Researcher: The target is a thioesterase domain-containing protein from Acinetobacter rudis, and the binder is a nanobody, each chain numbered straight through from its first residue.
Target sequence: MFDLKQLPPIHYFLHGHELNWDTKTRVLKVNYVATQAMCNPRGHIEGGMLCAMLDDTMGILAALNQAERPATTVNLHMDFYRPCQIGVVHCIASFRKEGRKILNLHSEAWQDEKMIASVDAAFLLL
Starting binder sequence: QVQLQESGGGLVQPGGSLRLSCAASGSIVGFLAMGWYRQAPGKQRELVAAIKIFSGTKYADSVKGRFTISRDNAKNTVYLQMNSLKPEDTAVYYCTAVDLNGKNEYWGQGTQVTVSS

Modelled complex:
Amino acid sequence: MFDLKQLPPIHYFLHGHELNWDTKTRVLKVNYVATQAMCNPRGHIEGGMLCAMLDDTMGILAALNQAERPATTVNLHMDFYRPCQIGVVHCIASFRKEGRKILNLHSEAWQDEKMIASVDAAFLLL
Amino acid sequence: QVQLQESGGGLVQPGGSLRLSCAASGSIVGFLAMGWYRQAPGKQRELVAAIKIFSGTKYADSVKGRFTISRDNAKNTVYLQMNSLKPEDTAVYYCTAVDLNGKNEYWGQGTQVTVSS
């Protein structure tokens, strides 16, 4: 049976769930679960794992672009504000610009009602 | 909540063409995938064609080169252009859609396609 329900494999690896797409504001929210396997030696979630969550969120948002074209990550600039703990991570993404060839996205990771990181990114429309 | 409305079925001679449409209405939140299944009498329902936001289009082997799926997101509509129709394409065609989280699947009521001389 062809599986129409399957999201990209990275989404399941990151335990992505509860996608919420607001068509009026064009804001996407996705939750993830940060696990013990994602921790650095100090017991905090690796920055690269948090980046992967935000890249996944922005990749989904990029696929919802008005031109209806596939998109791929060109660059990411990430700032870390607070350590990420094991547990649920709330990710939010929005467009800063929808160009003809380039999408400029912004995303934020939140935990316990505090912003823990943000990303500015560019995606190429293919 | 989400409703799918199929149209465009009917009777056509072998070698002919039909275009199926499926419009989504209701509480529209975007779709991970939209597609078409068909079921002939006495047979299991089978996937015909689908379009996914991340991975493009997929076709059953029996329809490759003859059928084309396309999507108009402004209208929340998916189309199936069916060319070079054969009697074995006779079936009820069902539109389906999957919401962005991959959990909910919606189905249309079906539209009959009959290929006969």
């Amino acid at each position: 049976m062809f599986d129409l329900k399957q999201l990209p494999p990275i989404h399941y690896f990151l335990h992505g769930h509860e996608l919420n797409w607001d068509t009026k504001t064009r804001v996407l929210k996705v939750n993830y679960v940060a696990t013990q396997a994602m921790c650095n030696p100090r017991g905090h979630i690796e920055g690269g794992m948090l980046c992967a969550m935000l890249d996944d969120t922005m990749g989904i948002l990029a696929a919802l672009n008005q031109a209806e074209r596939p998109a791929t990550t060109v660059n990411l600039h990430m700032d870390f504000y607070r350590p990420c703990q094991i547990g649920v991570v709330h990710c939010i993404a929005s467009f800063r610009k929808e160009g003809r060839k380039i999408l400029n996205l912004h995303s934020e990771a939140w935990q316990d009602e505090k912003m823990i990181a943000s990303v500015d990114a560019a995606f190429l429309l293919l | 909540q989400v409703q799918l409305q199929e149209s465009g079925g009917g009777l056509v001679q072998p070698g002919g063409s039909l275009r199926l449409s499926c419009a989504a209405s209701g509480s529209i939140v975007g779709f991970l995938a939209m597609g078409w299944y068909r079921q002939a009498p006495g047979k299991q329902r089978e996937l015909v064609a689908a379009i996914k936001i991340f991975s493009g289009t997929k076709y059953a082997d029996s329809v490759k080169g003859r059928f084309t799926i396309s999507r108009d997101n402004a209208k929340n509509t998916v189309y199936l252009q069916m060319n070079s129709l054969k009697p074995e394409d006779t079936a009820v065609y069902y539109c389906t859609a999957v919401d962005l989280n991959g959990k909910n699947e919606y189905w249309g009521q079906g539209t009959q396609v009959t290929v006969s001389s």
Every structure and every verdict on binding here is computed by a model, not measured at the bench.

Researcher: Start with V29N, in CDR1. Does this edit help or hurt the binder's binding to the target?

Modeller: It helps, by prediction, and V29N becomes the current lead. In the starting design, V29 only grazes W21, on one of the target's strands. N29 sits in the same place and touches lightly on both N20 and W21. The gain in contact is small, so the reason is uncertain. One inference is that a polar side chain suits the exposed edge of a strand better than a greasy valine does.

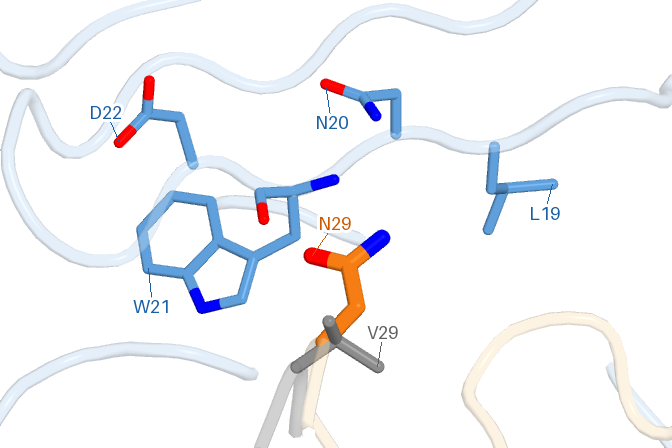
Close-up of V29N, with the old valine in gray, the new asparagine in orange and the target's L19, N20, W21 and D22 in blue. Only one of the repeated predictions is pictured each time, with dashes for its possible hydrogen bonds; some don't hold up in repeat predictions, and the text doesn't count them.

Researcher: Next is a pair in CDR2, I53L/K58F. Is this variant a stronger binder than the current lead?

Modeller: Yes, it is predicted to be stronger, and both edits are carried forward. I53 rests against A63 on a target helix; L53 reaches A63 and its neighbor L64. At the other position, K58 lies against the target's F2, in the loop near its start, and F58 keeps that contact. Swapping a charged chain for an aromatic one beside a phenylalanine plausibly helps, as does the wider leucine contact. The two edits arrive together, though, so neither can claim the gain.

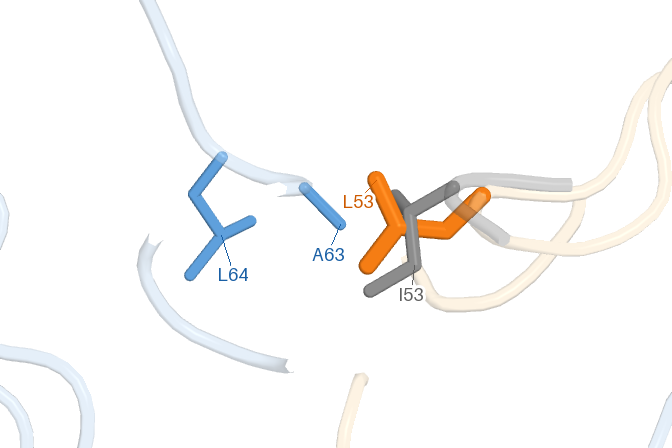
Close-up of the I53L edit beside the target's A63 and L64.

Researcher: Now CDR3, with L100A. Would this variant bind the target less well than the current lead?

Modeller: Yes, far less well, according to the model, so the lead stays as it is. L100 nestles against three target residues: L19 in a loop, W21 on a strand and L64 on a helix. With alanine there, the model no longer settles on a binding pose it trusts, so there are no new contacts to read. The likely reason is size: alanine is too small to fill the greasy space that leucine occupies.

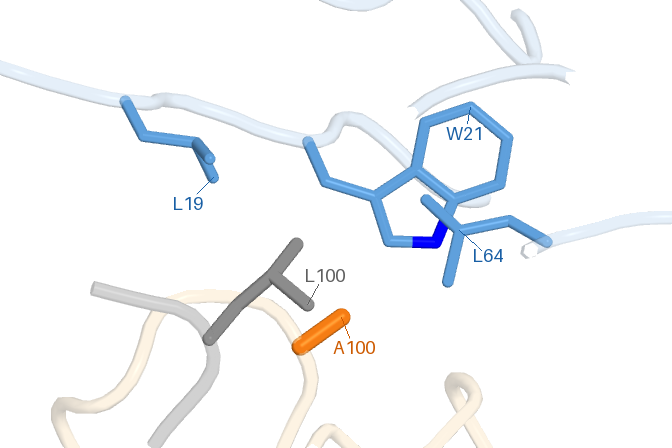
Close-up of the L100A edit beside the target's L19, W21 and L64.

Researcher: Take L32F/L53P, one edit in CDR1 and one in CDR2. Does the pair help or hurt binding?

Modeller: It hurts, by prediction, and the lead is unchanged. L32 touches the target's K5 and L7, while F32 shifts to Q6 and L7. L53 covers A63 and L64, but P53 only brushes A63. Elsewhere, L100 loses L64 and E105 loses K5, although L47 and A50 both gain L4 and N101 gains a hydrogen bond to the backbone of E18. The shrunken contact at 53 is a plausible cause, but the pair can't be separated, so F32 on its own remains unjudged.

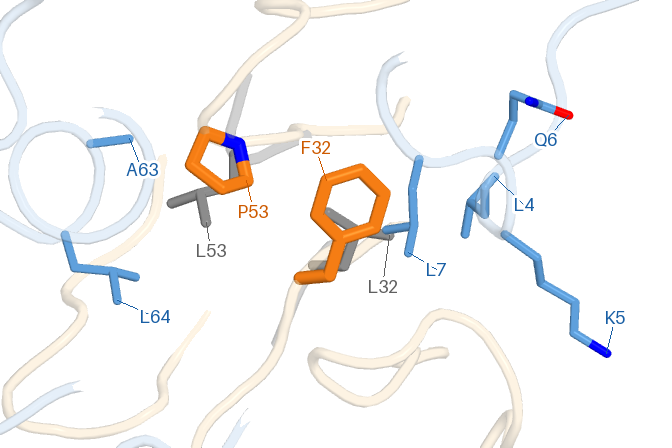
Close-up of the L32F/L53P edits beside the target's L4, K5, Q6, L7, A63 and L64.

Researcher: Position 53 again, this time L53F alone. Is it a stronger binder than the current lead?

Modeller: No, the model expects it to be weaker, and L53 stays. The phenylalanine touches the same two helix residues as the leucine did, A63 and L64. What changes is nearby: L100 in CDR3 loses its contact with L64. The bulkier ring may crowd a spot that leucine fits, though that is an inference from size.

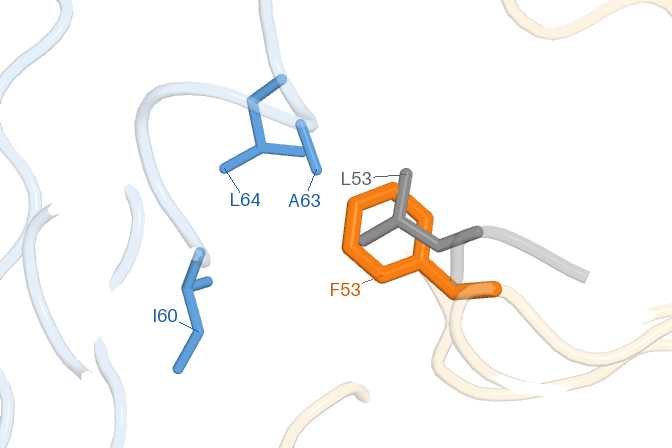
Close-up of the L53F edit beside the target's I60, A63 and L64.

Researcher: Back to CDR3 for L100I. Would this variant bind less well than the current lead?

Modeller: Yes, less well, by prediction, so L100 is kept. The isoleucine still meets W21 and L64 but gives up L19. Isoleucine is as greasy as leucine and has the same number of atoms, so the difference probably lies in shape: its branch sits closer to the backbone. The drop is milder than the one for L100A, which fits a site that wants a large greasy side chain and is particular about its form.

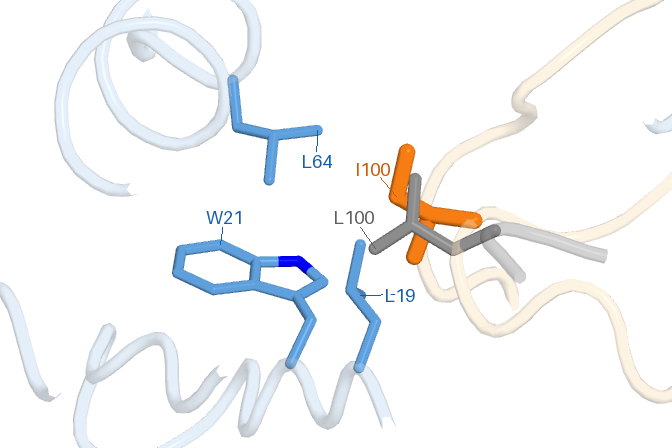
Close-up of the L100I edit beside the target's L19, W21 and L64.

Researcher: Consider N29L/G102W, joining CDR1 and CDR3. Does it help or hurt binding?

Modeller: It hurts, by prediction, and neither edit is adopted. In the lead's model, the side chain of N29 now hydrogen-bonds to the backbone of W21 and lies against that residue. L29 can't make such a bond and turns to the target's E68, a poor partner for a greasy side chain. G102 only skims K5, whereas W102 presses on K5 and L7. N101 moves its hydrogen bond from L19 to W21, and K52 loses its bond to the backbone of Q6. The extra tryptophan contact doesn't make up for the rest, but the blame can't be divided between the two edits.

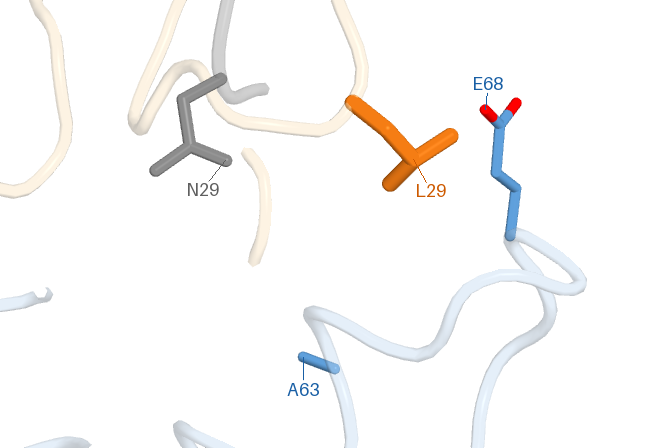
Close-up of the N29L edit beside the target's A63 and E68, with the old binder laid onto the new pose.

Researcher: E105W is also in CDR3. Is this variant a stronger binder than the current lead?

Modeller: No, it is predicted to be weaker, and E105 remains. The glutamate sits against the target's K5, where opposite charges attract. W105 still touches K5 and adds L4, and the backbone of G102 gains a hydrogen bond to K5. So the contact list grows while the prediction falls. The lost negative charge beside a lysine is the likeliest reason.

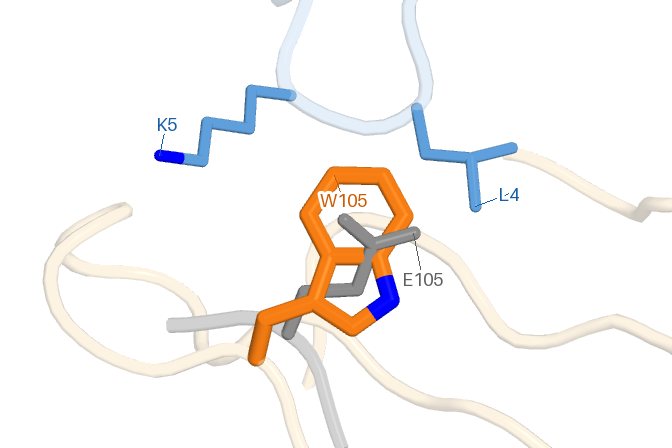
Close-up of the E105W edit beside the target's L4 and K5.

Researcher: In CDR2, look at K52L. Would it bind the target less well than the current lead?

Modeller: Yes, far less well, by prediction, so K52 stays. This lysine does two jobs in the loop near the target's start: its length lies along F2 and L4, and its side chain hydrogen-bonds to the backbone of D3 and Q6. Leucine could offer a greasy surface but none of the hydrogen bonds, which probably explains the fall. The model finds no pose for it that can be relied on, so its actual contacts are unknown.

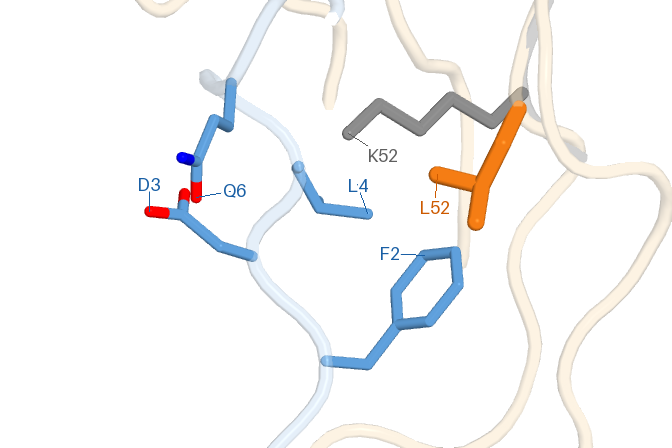
Close-up of the K52L edit beside the target's F2, D3, L4 and Q6, with the variant laid onto the earlier design's pose.

Researcher: Return to CDR1 with L32Y. Does the edit help or hurt binding?

Modeller: It helps, and by a large margin in the model's estimate, so L32Y joins the current lead. L32 touches K5 and L7. Y32 lies against Q6, L7 and P8 in the same loop, and its side chain hydrogen-bonds to the backbone of Q6. L47 and A50 also gain L4, and F54 gains G59. Some contacts go: N73 with E68, L100 with W21, and E105 with K5. A side chain that is both aromatic and able to hydrogen-bond seems to suit this loop better than a purely greasy one.

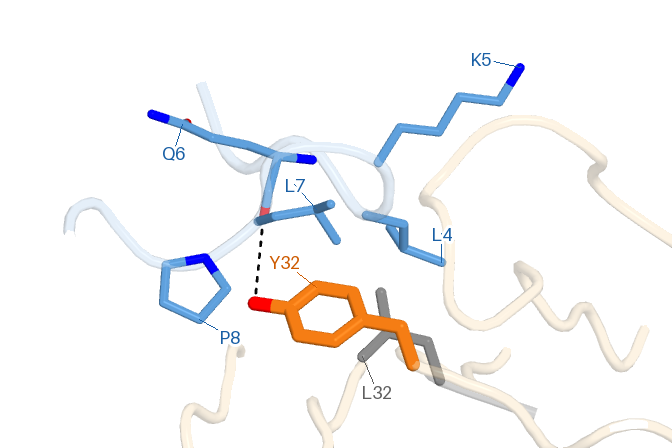
Close-up of the L32Y edit beside the target's L4, K5, Q6, L7 and P8.

Researcher: With Y32 in place, G102N in CDR3 comes next. Is it a stronger binder than the current lead?

Modeller: No, it is predicted to be far weaker, and G102 is retained. The glycine only skims K5 and L7, and N102 makes no lasting contact with the target at all. Around it, Y32 trades P8 for K5, while L47 and A50 both lose L4. There are gains too, Y37 with L4 and L100 with W21. These shifts don't fully explain so large a fall. Possibly the spot has little room for a side chain.

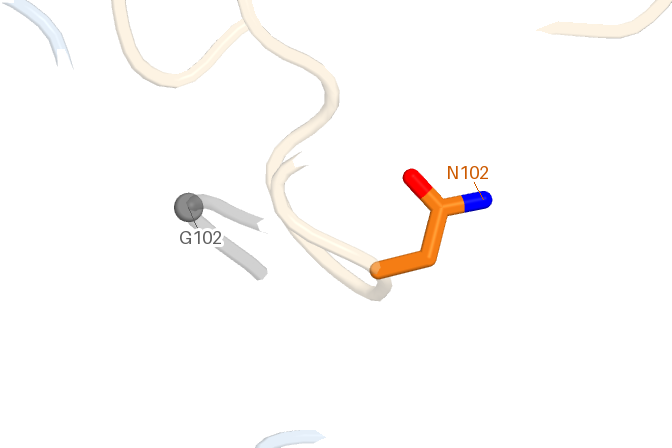
Close-up of the G102N edit, with the old binder laid onto the new pose and no target residue near enough to be drawn.

Researcher: Now Y32W/L53G, in CDR1 and CDR2. Would this variant bind less well than the current lead?

Modeller: Yes, far less well, by prediction, so Y32 and L53 both stay. W32 still does a good deal: its side chain hydrogen-bonds to the backbone of L4 and Q6, and it rests on L7 and P8. G53 has no side chain and loses A63 and L64 entirely. F54 also loses G59, and N73 loses its hydrogen bond to the backbone of A63. The emptied contact at 53 is the more visible damage, but this pair doesn't show how tryptophan at 32 would fare alone.

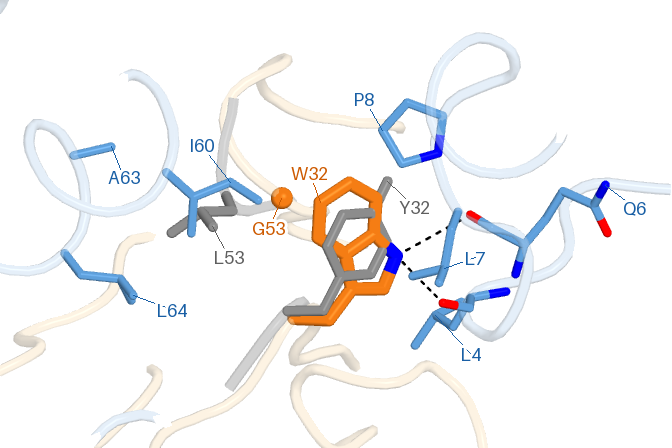
Close-up of the Y32W/L53G edits beside the target's L4, Q6, L7, P8, I60, A63 and L64.

Researcher: F58K puts the starting residue back in CDR2. Does that help or hurt binding?

Modeller: It hurts, by prediction, and F58 is kept. Both side chains lie against the target's F2, so the contact survives the change, though L47 loses its touch on L4. The inference is that an aromatic ring suits F2 better than a charged lysine does. Since this edit stands alone, it supports F58 in its own right, which the earlier pair couldn't do.

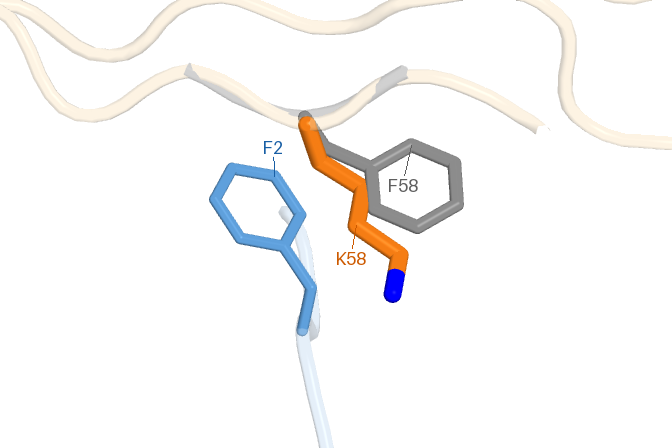
Close-up of the F58K edit beside the target's F2.

Researcher: What about N29S/F58K, which pairs that same edit with one in CDR1? Is it a stronger binder than the current lead?

Modeller: No, weaker, by prediction, and the lead holds. S29 keeps what N29 had: a side-chain hydrogen bond to the backbone of W21 and contact with that residue. K58 again lies against F2. L47 loses L4, D72 loses A67, and N73 loses a backbone-to-backbone hydrogen bond with Q66. F58K is predicted to weaken binding by itself, so it may account for the result, and serine's own effect can't be told.

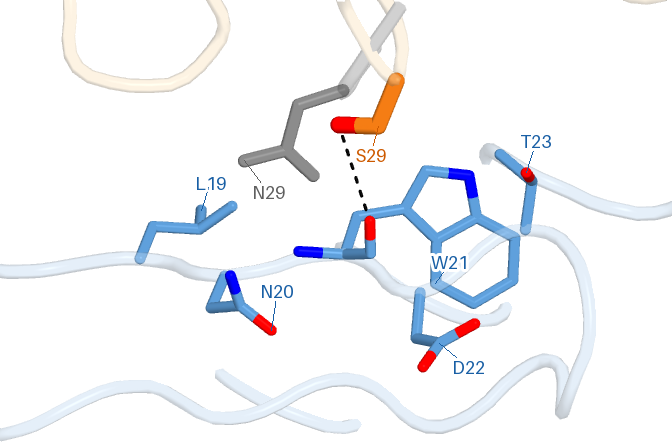
Close-up of the N29S edit beside the target's L19, N20, W21, D22 and T23.

Researcher: Two CDR3 edits now, N101G/E105T. Would this variant bind less well than the current lead?

Modeller: Yes, far less well, the model predicts, so neither is taken up. The side chain of N101 hydrogen-bonds to the backbone of E18 and L19, in a target loop, and lies against both. G101 has no side chain to do this and merely grazes L7 and L19. E105 by now touches L4 and K5 only lightly, and T105 keeps just a faint touch on K5. D72 also ends up near E68, two negative charges together. Losing the asparagine's bonds is a plausible cause, but the pair alone doesn't prove it.

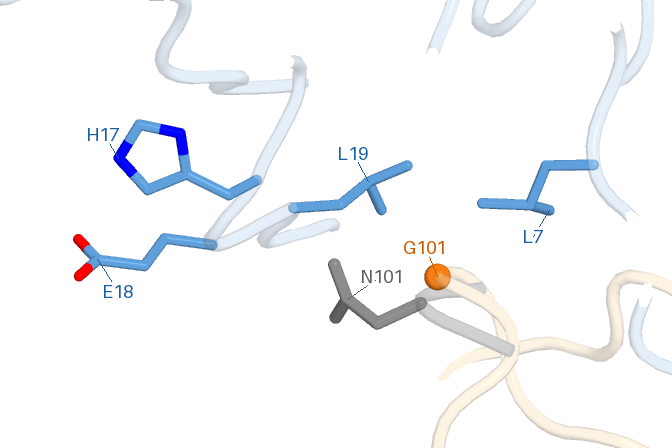
Close-up of the N101G edit beside the target's L7, H17, E18 and L19.

Researcher: Then N101S, by itself. Does it help or hurt binding?

Modeller: It hurts badly, by prediction, and N101 stays. Serine is polar too, but shorter, and it only brushes L7. Both hydrogen bonds to the backbone of E18 and L19 are gone. As in the previous variant, D72 sits near the like-charged E68, and N73 gives up its hydrogen bond to the backbone of A63. Here the edit is alone, so the large drop belongs to position 101, and asparagine's greater reach is the likely difference.

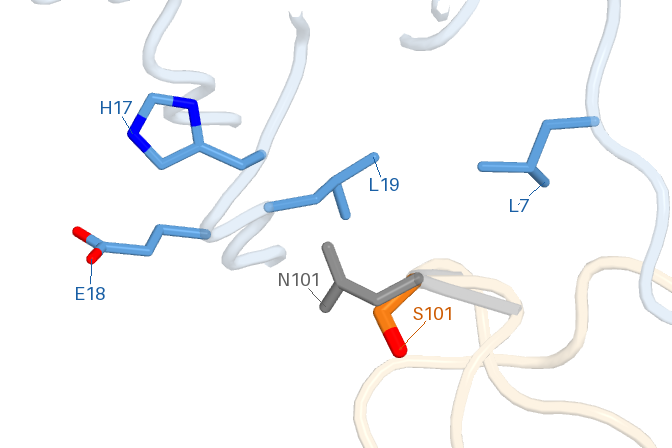
Close-up of the N101S edit beside the target's L7, H17, E18 and L19.

Researcher: Which design is best overall, then?

Modeller: The one carrying V29N, L32Y, I53L and K58F. It is predicted to bind far better than the starting design, though the model is only moderately confident in its interface.
Best design sequence: QVQLQESGGGLVQPGGSLRLSCAASGSINGFYAMGWYRQAPGKQRELVAAIKLFSGTFYADSVKGRFTISRDNAKNTVYLQMNSLKPEDTAVYYCTAVDLNGKNEYWGQGTQVTVSS

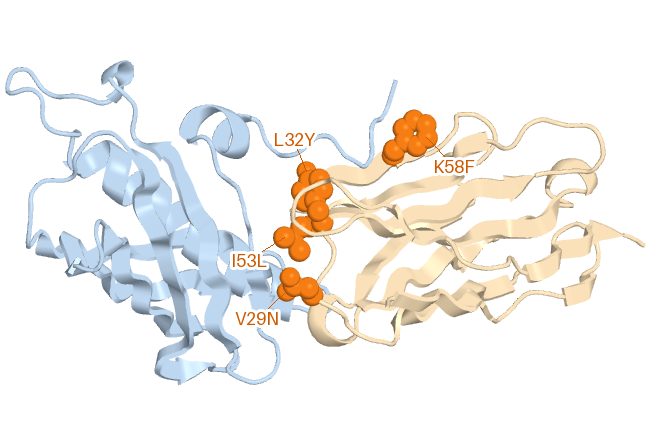
The whole complex, with the target in pale blue, the binder in pale orange and the side chains that differ from the start shown as orange spheres.

Researcher: So what does this target want from a binder?

Modeller: The predictions favor a mostly greasy surface pinned by a few well-placed polar side chains. Against the loop from F2 to P8, they favor tyrosine at 32, lysine at 52 for its reach and hydrogen bonds, and an aromatic residue at 58 to meet F2. Against the helix around A63 and L64, leucine at 53 does best of the residues tried, though its advantage over isoleucine was never tested apart from K58F. Leucine at 100 fills the space between helix, strand and loop, and both smaller and differently branched replacements are predicted to lose.

For polar contacts, asparagine at 101 is favored for holding the backbone of E18 and L19. Asparagine at 29 beats valine beside W21, while serine there is unresolved. Glutamate at 105 is favored near K5 over tryptophan. The things to avoid are trimming 100 or 101, removing the polar end of 52, and putting asparagine in place of the glycine at 102. Tryptophan at 102 also looks unpromising, but it was only tried alongside N29L.